# Fitting a two-helix minibinder to an SRPBCC protein

The target is an SRPBCC family protein from Actinomycetes. The site is a helix near its C-terminus, together with neighboring loops, and it presents a mix of nonpolar and charged side chains.

Target sequence: MRDHTSWGATEAECHLSYPCDQHISQPYDSHHRAIDVAAPVPLAFRWLCQLKVSAYTYGRQGRSPRTLTPGVERLAVGQRFLAFDLVEFEENRHLTGVTYPAARRRYGQIAITYQVEPRGENASRYVVRLNSARRKGVGRPLGDLLATGDGFMMRKQLQTLKALAERDAAGAQMQEGDG

The binder has 68 residues and meets the site with two helices and the loop between them.

Starting binder sequence: SEEDMKEFLELAEEFKKLIKKAFKKGLVLDEDKLKKQAYNLFAFFYRGLGLKDEEEFKKRFKKLWSEV

Co-folded model of the target and the binder:
């Protein structure tokens, strides 16, 4: 049965271990999102790093940049992306963060991994694992609403990153073919 | 767009289910506070999906809440 906690991810992907699993000590619920990206891993990964600059959801204020920020792929622990502080990363593989203090007070403790998987020389796959600390008692309804809504926004985010990465990959192939 | 509205309506159904579950499980201590929190989150996601008709939003939240 497919539900709102998993979009585009396979059953196998939902049962794998992800780096964010090590960055949350409370009992948690996991959510998964995944999408195929017709772009090489390094390019697809740079677009994940671009989440340091914008959320890339449809209708966001300030309109998200449509070109990669130079140097965005240069990562360091403590960099801010979305509602998270980066706590672990591997070039061309993943970004992993935890909610920063103010976000934690509003949304609870969340640990998230954005991962890129190779699917051949010119193809990749985004897989996202989001672990949300399970609230007990009266705090649970708000937490469940937040997690559900974030899952829907994450669909739009990934679709946008896919489109931009694929656009850039197509542009690069045209230049190579001409040259 | 029609696709964005469809996705919002799917989210609305999940919100309704979760709120009903919270009432059934006895997890709602302050109904007015939960209503306000739910309204604000629903609005946040409505706008996040790029939907702009605020009167439509208000009507849909009123309907959702009447059904919980």
């Amino acid at each position: 049965m497919r539900d709102h906690t998993s979009w585009g991810a396979t059953e196998a992907e939902c049962h794998l271990s992800y780096p964010c699993d090590q960055h949350i000590s409370q009992p948690y619920d996991s959510h998964h999102r995944a999408i195929d990206v017709a772009a090489p891993v390094p390019l697809a990964f740079r677009w994940l790093c671009q989440l340091k600059v914008s959320a890339y959801t449809y209708g966001r204020q300030g309109r998200s940049p449509r070109t990669l920020t130079p140097g965005v792929e240069r990562l360091a622990v403590g960099q801010r992306f979305l509602a998270f502080d980066l706590v672990e990363f591997e070039e061309n593989r993943h970004l992993t963060g935890v909610t920063y203090p103010a976000a934690r007070r509003r949304y609870g403790q969340i640990a998230i991994t954005y991962q890129v998987e190779p699917r051949g020389e010119n193809a990749s796959r985004y897989v996202v694992r989001l672990n949300s600390a399970r609230r007990k008692g009266v705090g649970r309804p708000l937490g469940d609403l937040l997690a559900t809504g974030d899952g829907f926004m994450m669909r739009k985010q990934l679709q946008t990153l896919k489109a931009l990465a694929e656009r850039d990959a197509a542009g690069a192939q045209m230049q190579e073919g001409d040259g | 767009s029609e696709e964005d509205m469809k996705e919002f309506l799917e989210l609305a159904e999940e919100f309704k289910k979760l709120i009903k579950k919270a009432f059934k499980k006895g997890l709602v201590l302050d109904e007015d506070k939960l209503k306000k929190q739910a309204y604000n989150l629903f609005a946040f996601f409505y706008r996040g999906l790029g939907l702009k008709d605020e009167e439509e939003f208000k009507k849909r939240f009123k309907k959702l809440w009447s059904e919980v």

All structures and binding outcomes here come from computation, not from experiment. Each design mutates the reference, meaning the best binder so far, and is compared with it. Mutations are always in the binder, and target residues are identified as such.

## The second helix and the loop leading into it

The first design, R47Q, is predicted to be neutral. Binder R47 only grazes target Y58, and the glutamine similarly brushes target G59. With so little contact, the positive charge seems to matter little. The starting sequence remains the reference.

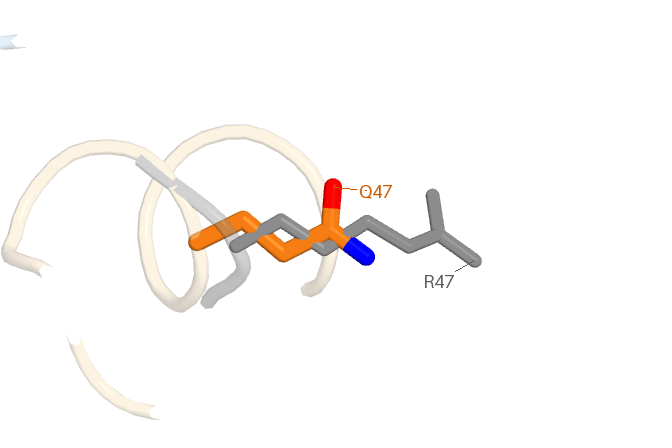
R47Q, with no target residue near enough to draw; close-ups show the old side chain in gray, the new one in orange and any target residues in blue. Here and below, any dashes link polar atoms that lie close in one sampled model; the description keeps to bonds found in a majority of the models.

With L29D/L34F, the modelled interface improves. In the binder's loop, position 29 lies against target V138 as either leucine or aspartate. On the second helix, L34 hardly reaches target P141, whereas the larger phenylalanine rests on target P141 and L145. Binder F45 also picks up target L146, and binder G48 forms a backbone hydrogen bond with target G59. This design alone cannot divide the credit, and both mutations go into the new reference.

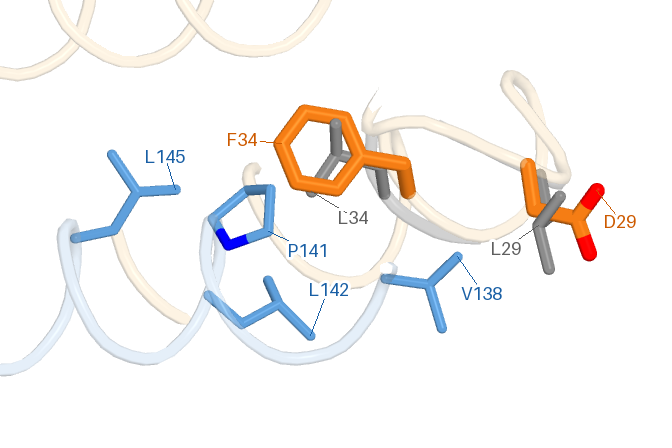
L29D/L34F with target V138, P141, L142 and L145.

L41F is disfavored by the calculation. Binder L41 nestles among target L142, L145 and L146. A phenylalanine keeps the first two but trades L146 for target Y107, while the G48 hydrogen bond and a salt bridge from binder E10 to target R155 disappear. The ring may be too bulky for this leucine cluster, nudging the binder out of place.

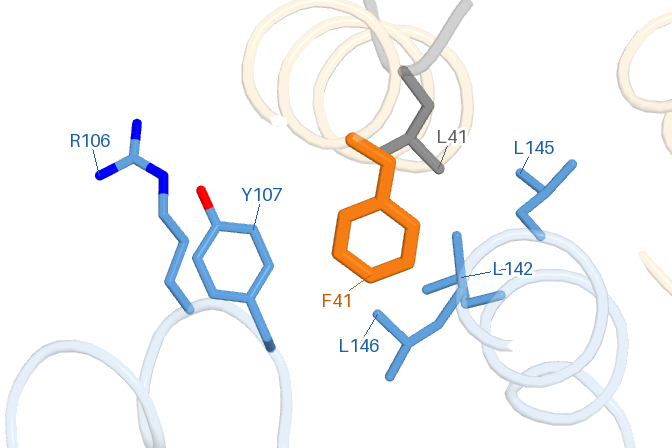
L41F among target R106, Y107, L142, L145 and L146.

F34D is predicted to be severely damaging. The reference phenylalanine covers target P141 and L145, but with aspartate the binder cannot be placed reliably, so there are no new contacts to interpret. A short, charged side chain probably suits this patch poorly, since it would have to shed water against a nonpolar surface.

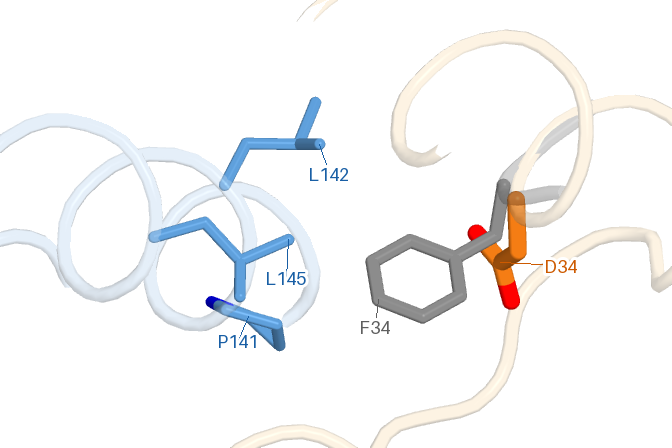
F34D overlaid on the reference pose, beside target P141, L142 and L145.

## The target helix and its flanking loops

Predicted affinity is lower for L18Y. On the binder's first helix, L18 spans target D144, L145 and T148, and tyrosine retains only T148. The binder also loses its G48 hydrogen bond and the contact between its F45 and target L146. A branched leucine appears to follow this surface better than a long, flat ring.

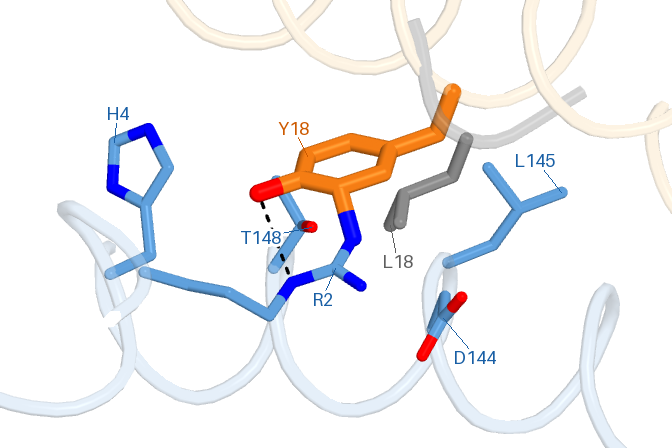
L18Y with target R2, H4, D144, L145 and T148.

F44Y is predicted to be tolerated, with no real gain or loss. Binder F44 skims target R60 and Y107, and the tyrosine finds no lasting partner. The added hydroxyl seems to have little to do at this edge of the site, and the reference keeps F44.

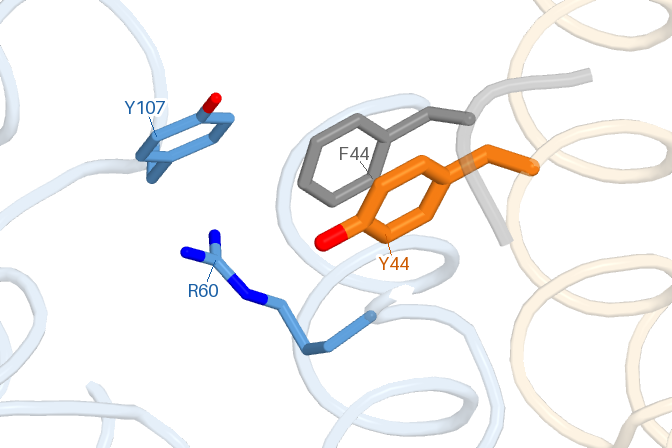
F44Y near target R60 and Y107.

D29L, which restores the starting residue in the loop, is favored by the calculation. Both side chains touch target V138, but leucine is the more natural partner for a nonpolar valine. Elsewhere, binder F44 settles against target Y58, while binder L11 leaves target T148. This design becomes the reference. It differs from the start only by L34F, so the earlier predicted gain can now be credited to the phenylalanine.

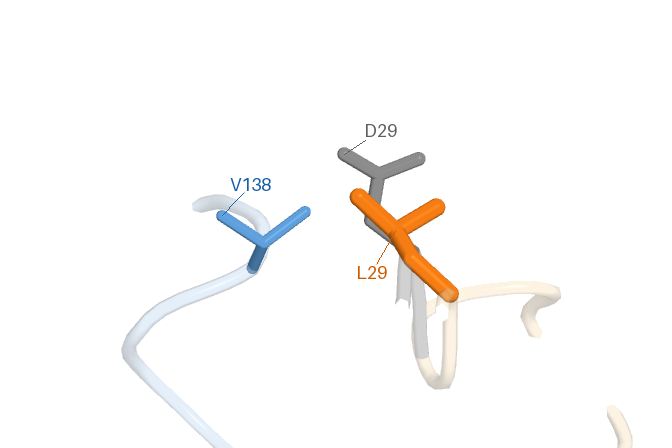
D29L next to target V138.

The modelled interface deteriorates with E14V/L29K. Binder E14 lies against target H4 and T148, and the shorter valine reaches only T148. Lysine at position 29 gives up target V138 without finding a steady replacement, and binder F44 slips off target Y58. Each mutation removes a contact, so either or both could be responsible.

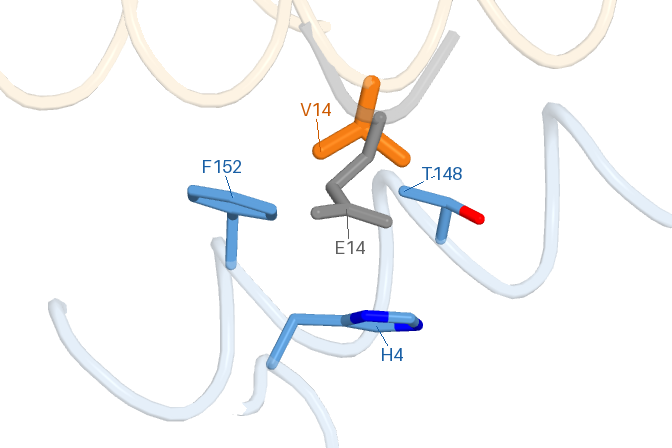
E14V with target H4, T148 and F152.

## Toward the two ends of the target helix

For F34L/F45Y, predicted affinity is much lower. In the current reference, binder F34 touches target P141 and L142, and leucine keeps only P141. Binder F45 lies across target L146, G149, D150 and M153, where the glycine's lack of a side chain leaves room for a ring. Tyrosine stays over target G149 and M153 and hydrogen bonds to the target's D150 backbone, but loses L146. Undoing L34F probably explains part of the drop, and the tyrosine's share is unknown.

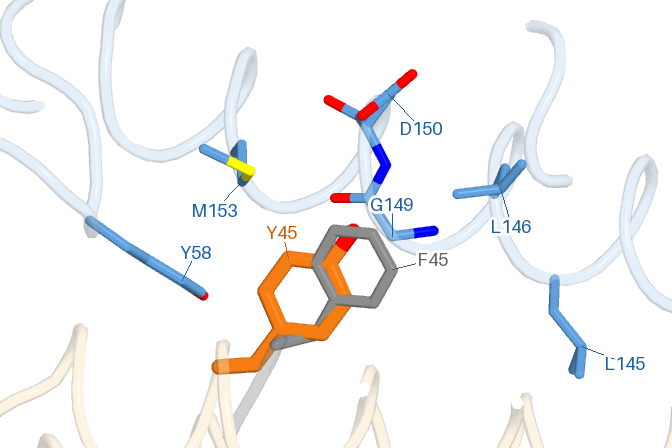
F45Y among target Y58, L145, L146, G149, D150 and M153.

K25E is predicted to be deleterious. Binder K25, at the end of the first helix, has no stable contact with the target, whereas glutamate forms a salt bridge with target R140. Binder F34 gains target L145, and binder F44 loses target Y58. These contacts do not clearly explain the result, although exposed salt bridges often contribute little because water competes for both charges.

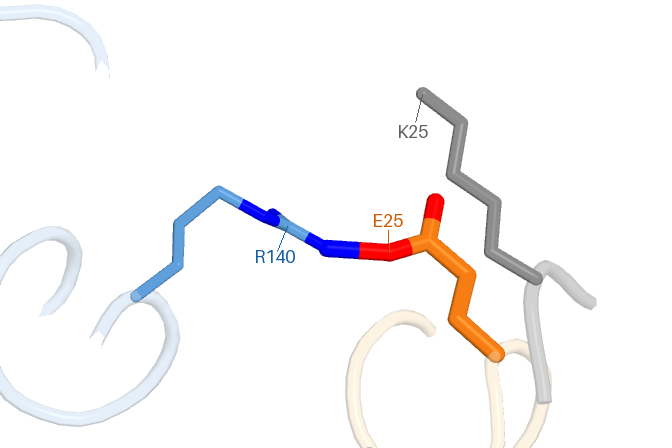
K25E beside target R140.

The calculation strongly disfavors E7R/F34P. In the reference, binder E7 sits loosely by target F152, R155 and Q159, and F34 covers target P141 and L142. The variant yields no trustworthy bound structure. Proline removes the ring and tends to disrupt helices, while arginine brings positive charge close to target R155 and K156. Both are plausible causes, and this pairing cannot separate them.

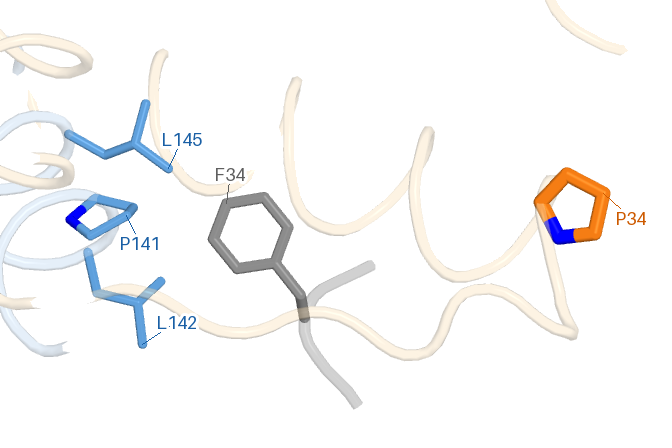
F34P overlaid on the reference pose, with target P141, L142 and L145.

## The first helix around target F152

With E14L, the modelled interface deteriorates sharply. Leucine keeps the glutamate's contacts with target H4 and T148 and adds target F152. Binder L11 also gains target T148 and G149, though binder F44 loses target Y58. The contacts alone do not account for so large a drop. One possibility is that the target's histidine prefers a polar partner, which would also fit the earlier result with valine here.

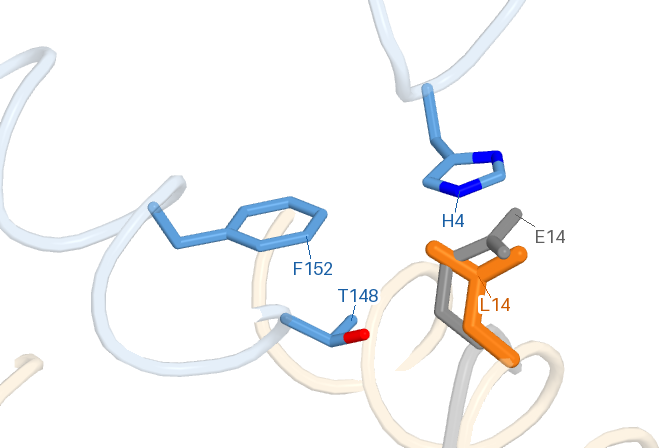
E14L against target H4, T148 and F152.

E7Y/F45A is predicted to be highly deleterious. Tyrosine at position 7 engages more closely than glutamate, lying against target F152, R155 and K156 and hydrogen bonding to R155 and the F152 backbone. Alanine at position 45, however, lets go of the whole target patch of L146, G149, D150 and M153. Losing that ring is a likely cause, though F45A is not tested alone.

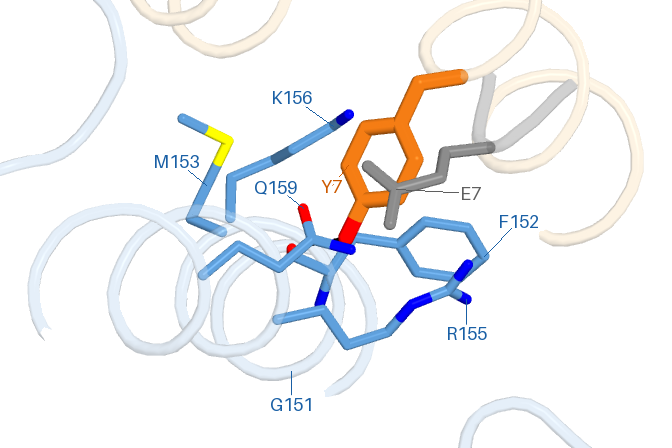
E7Y with target G151, F152, M153, R155, K156 and Q159.

D4W/E7Y has lower predicted affinity than the reference. Tryptophan replaces the salt bridge between binder D4 and target K156 with packing against target K156 and Q159. The tyrosine again meets target F152 and R155, while binder E14 loses target T148 and binder L29 loses target V138. The added aromatic surface apparently fails to repay what is lost. With F45 intact the drop is smaller than in the previous design, consistent with that ring mattering.

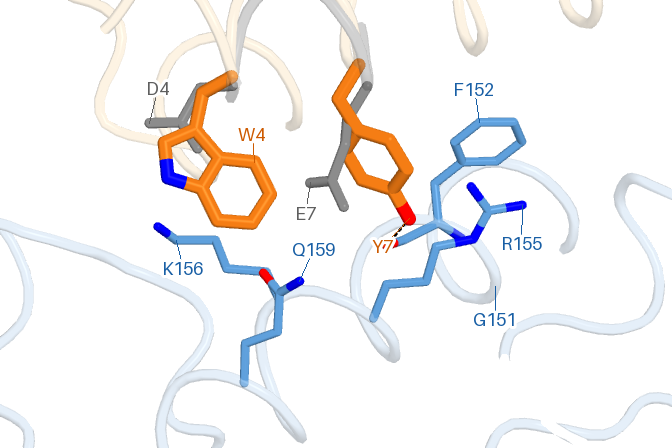
D4W/E7Y with target G151, F152, R155, K156 and Q159.

## The rim of the interface

L27I, in the binder's loop, is predicted to be damaging. Leucine touches target G137 and P141, but isoleucine holds only P141. The two side chains have the same size and similar hydrophobicity, so shape is the likely issue: isoleucine branches closer to the backbone and may not fill the same space.

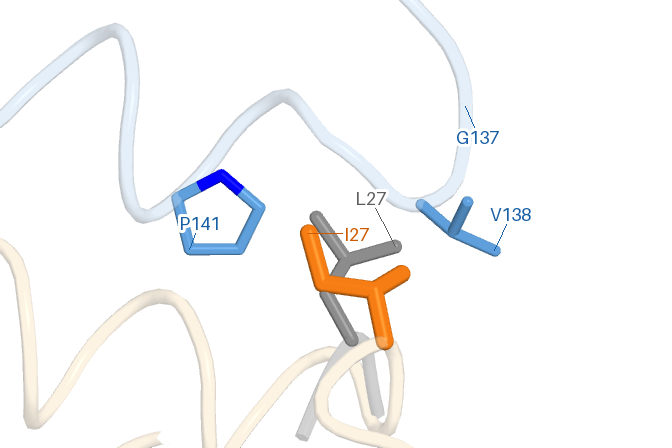
L27I beside target G137, V138 and P141.

The calculation disfavors L49N. Binder L49, on the second helix, rests on target M153, whereas asparagine makes only glancing contact with target M153 and K156. Several other contacts shift, with both gains and losses. A small polar amide is probably a poor substitute for leucine against methionine.

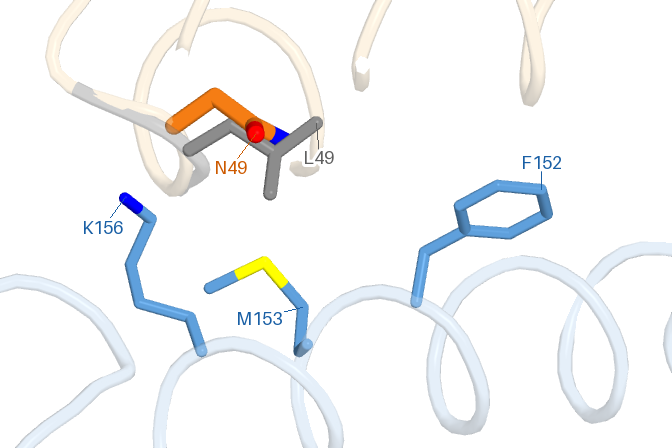
L49N near target F152, M153 and K156.

E7M is predicted to be beneficial. Where glutamate only brushes the target, methionine lies against target F152, R155 and K156, and binder G48 gains a backbone hydrogen bond with target Y58. Arginine and lysine carry their charges on long hydrocarbon stems, and a flexible nonpolar side chain can plausibly fit between those stems and the neighboring ring. This design becomes the reference.

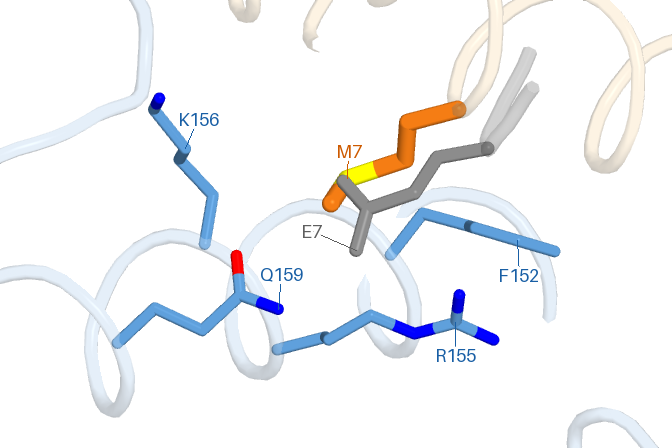
E7M with target F152, R155, K156 and Q159.

## The whole interface

The best design overall is E7M/L34F relative to the starting sequence, and its predicted affinity is much higher than the start's. Its interface is modelled with confidence.

Final binder sequence: SEEDMKMFLELAEEFKKLIKKAFKKGLVLDEDKFKKQAYNLFAFFYRGLGLKDEEEFKKRFKKLWSEV

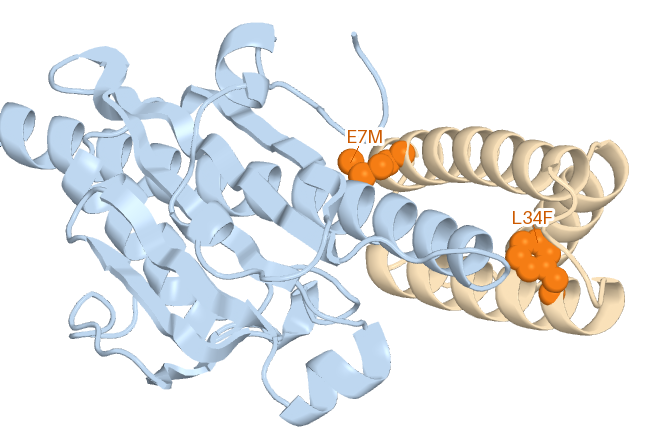
The final complex, with the target in pale blue, the binder in pale orange and the E7M and L34F side chains as orange spheres.

The predictions favor a well-fitted nonpolar strip along the target helix. The clearest single-position preferences are phenylalanine at binder position 34, over target P141, and methionine at position 7, against target F152, R155 and K156. Binder F45 over target G149 also appears important, though that evidence comes from paired mutations. Leucine is preferred over the alternatives tried at binder positions 18, 27, 29, 41 and 49.

The predictions also favor keeping certain polar residues, above all binder E14, which hydrogen bonds to target H4 in the final model. That model retains salt bridges from binder D4 to target K156 and from binder E10 to target R155, and the backbone of binder G48 bonds to target T57, Y58, G59 and Q61. Binder positions 44 and 47 tolerate the substitutions tried.

The calculations argue against aspartate or, probably, proline at binder position 34, aromatic rings at 18 and 41, leucine at 14, and polar replacements at 29 and 49. An extra contact or salt bridge does not guarantee a predicted gain on this target, so each mutation is best judged by what happens across the whole interface.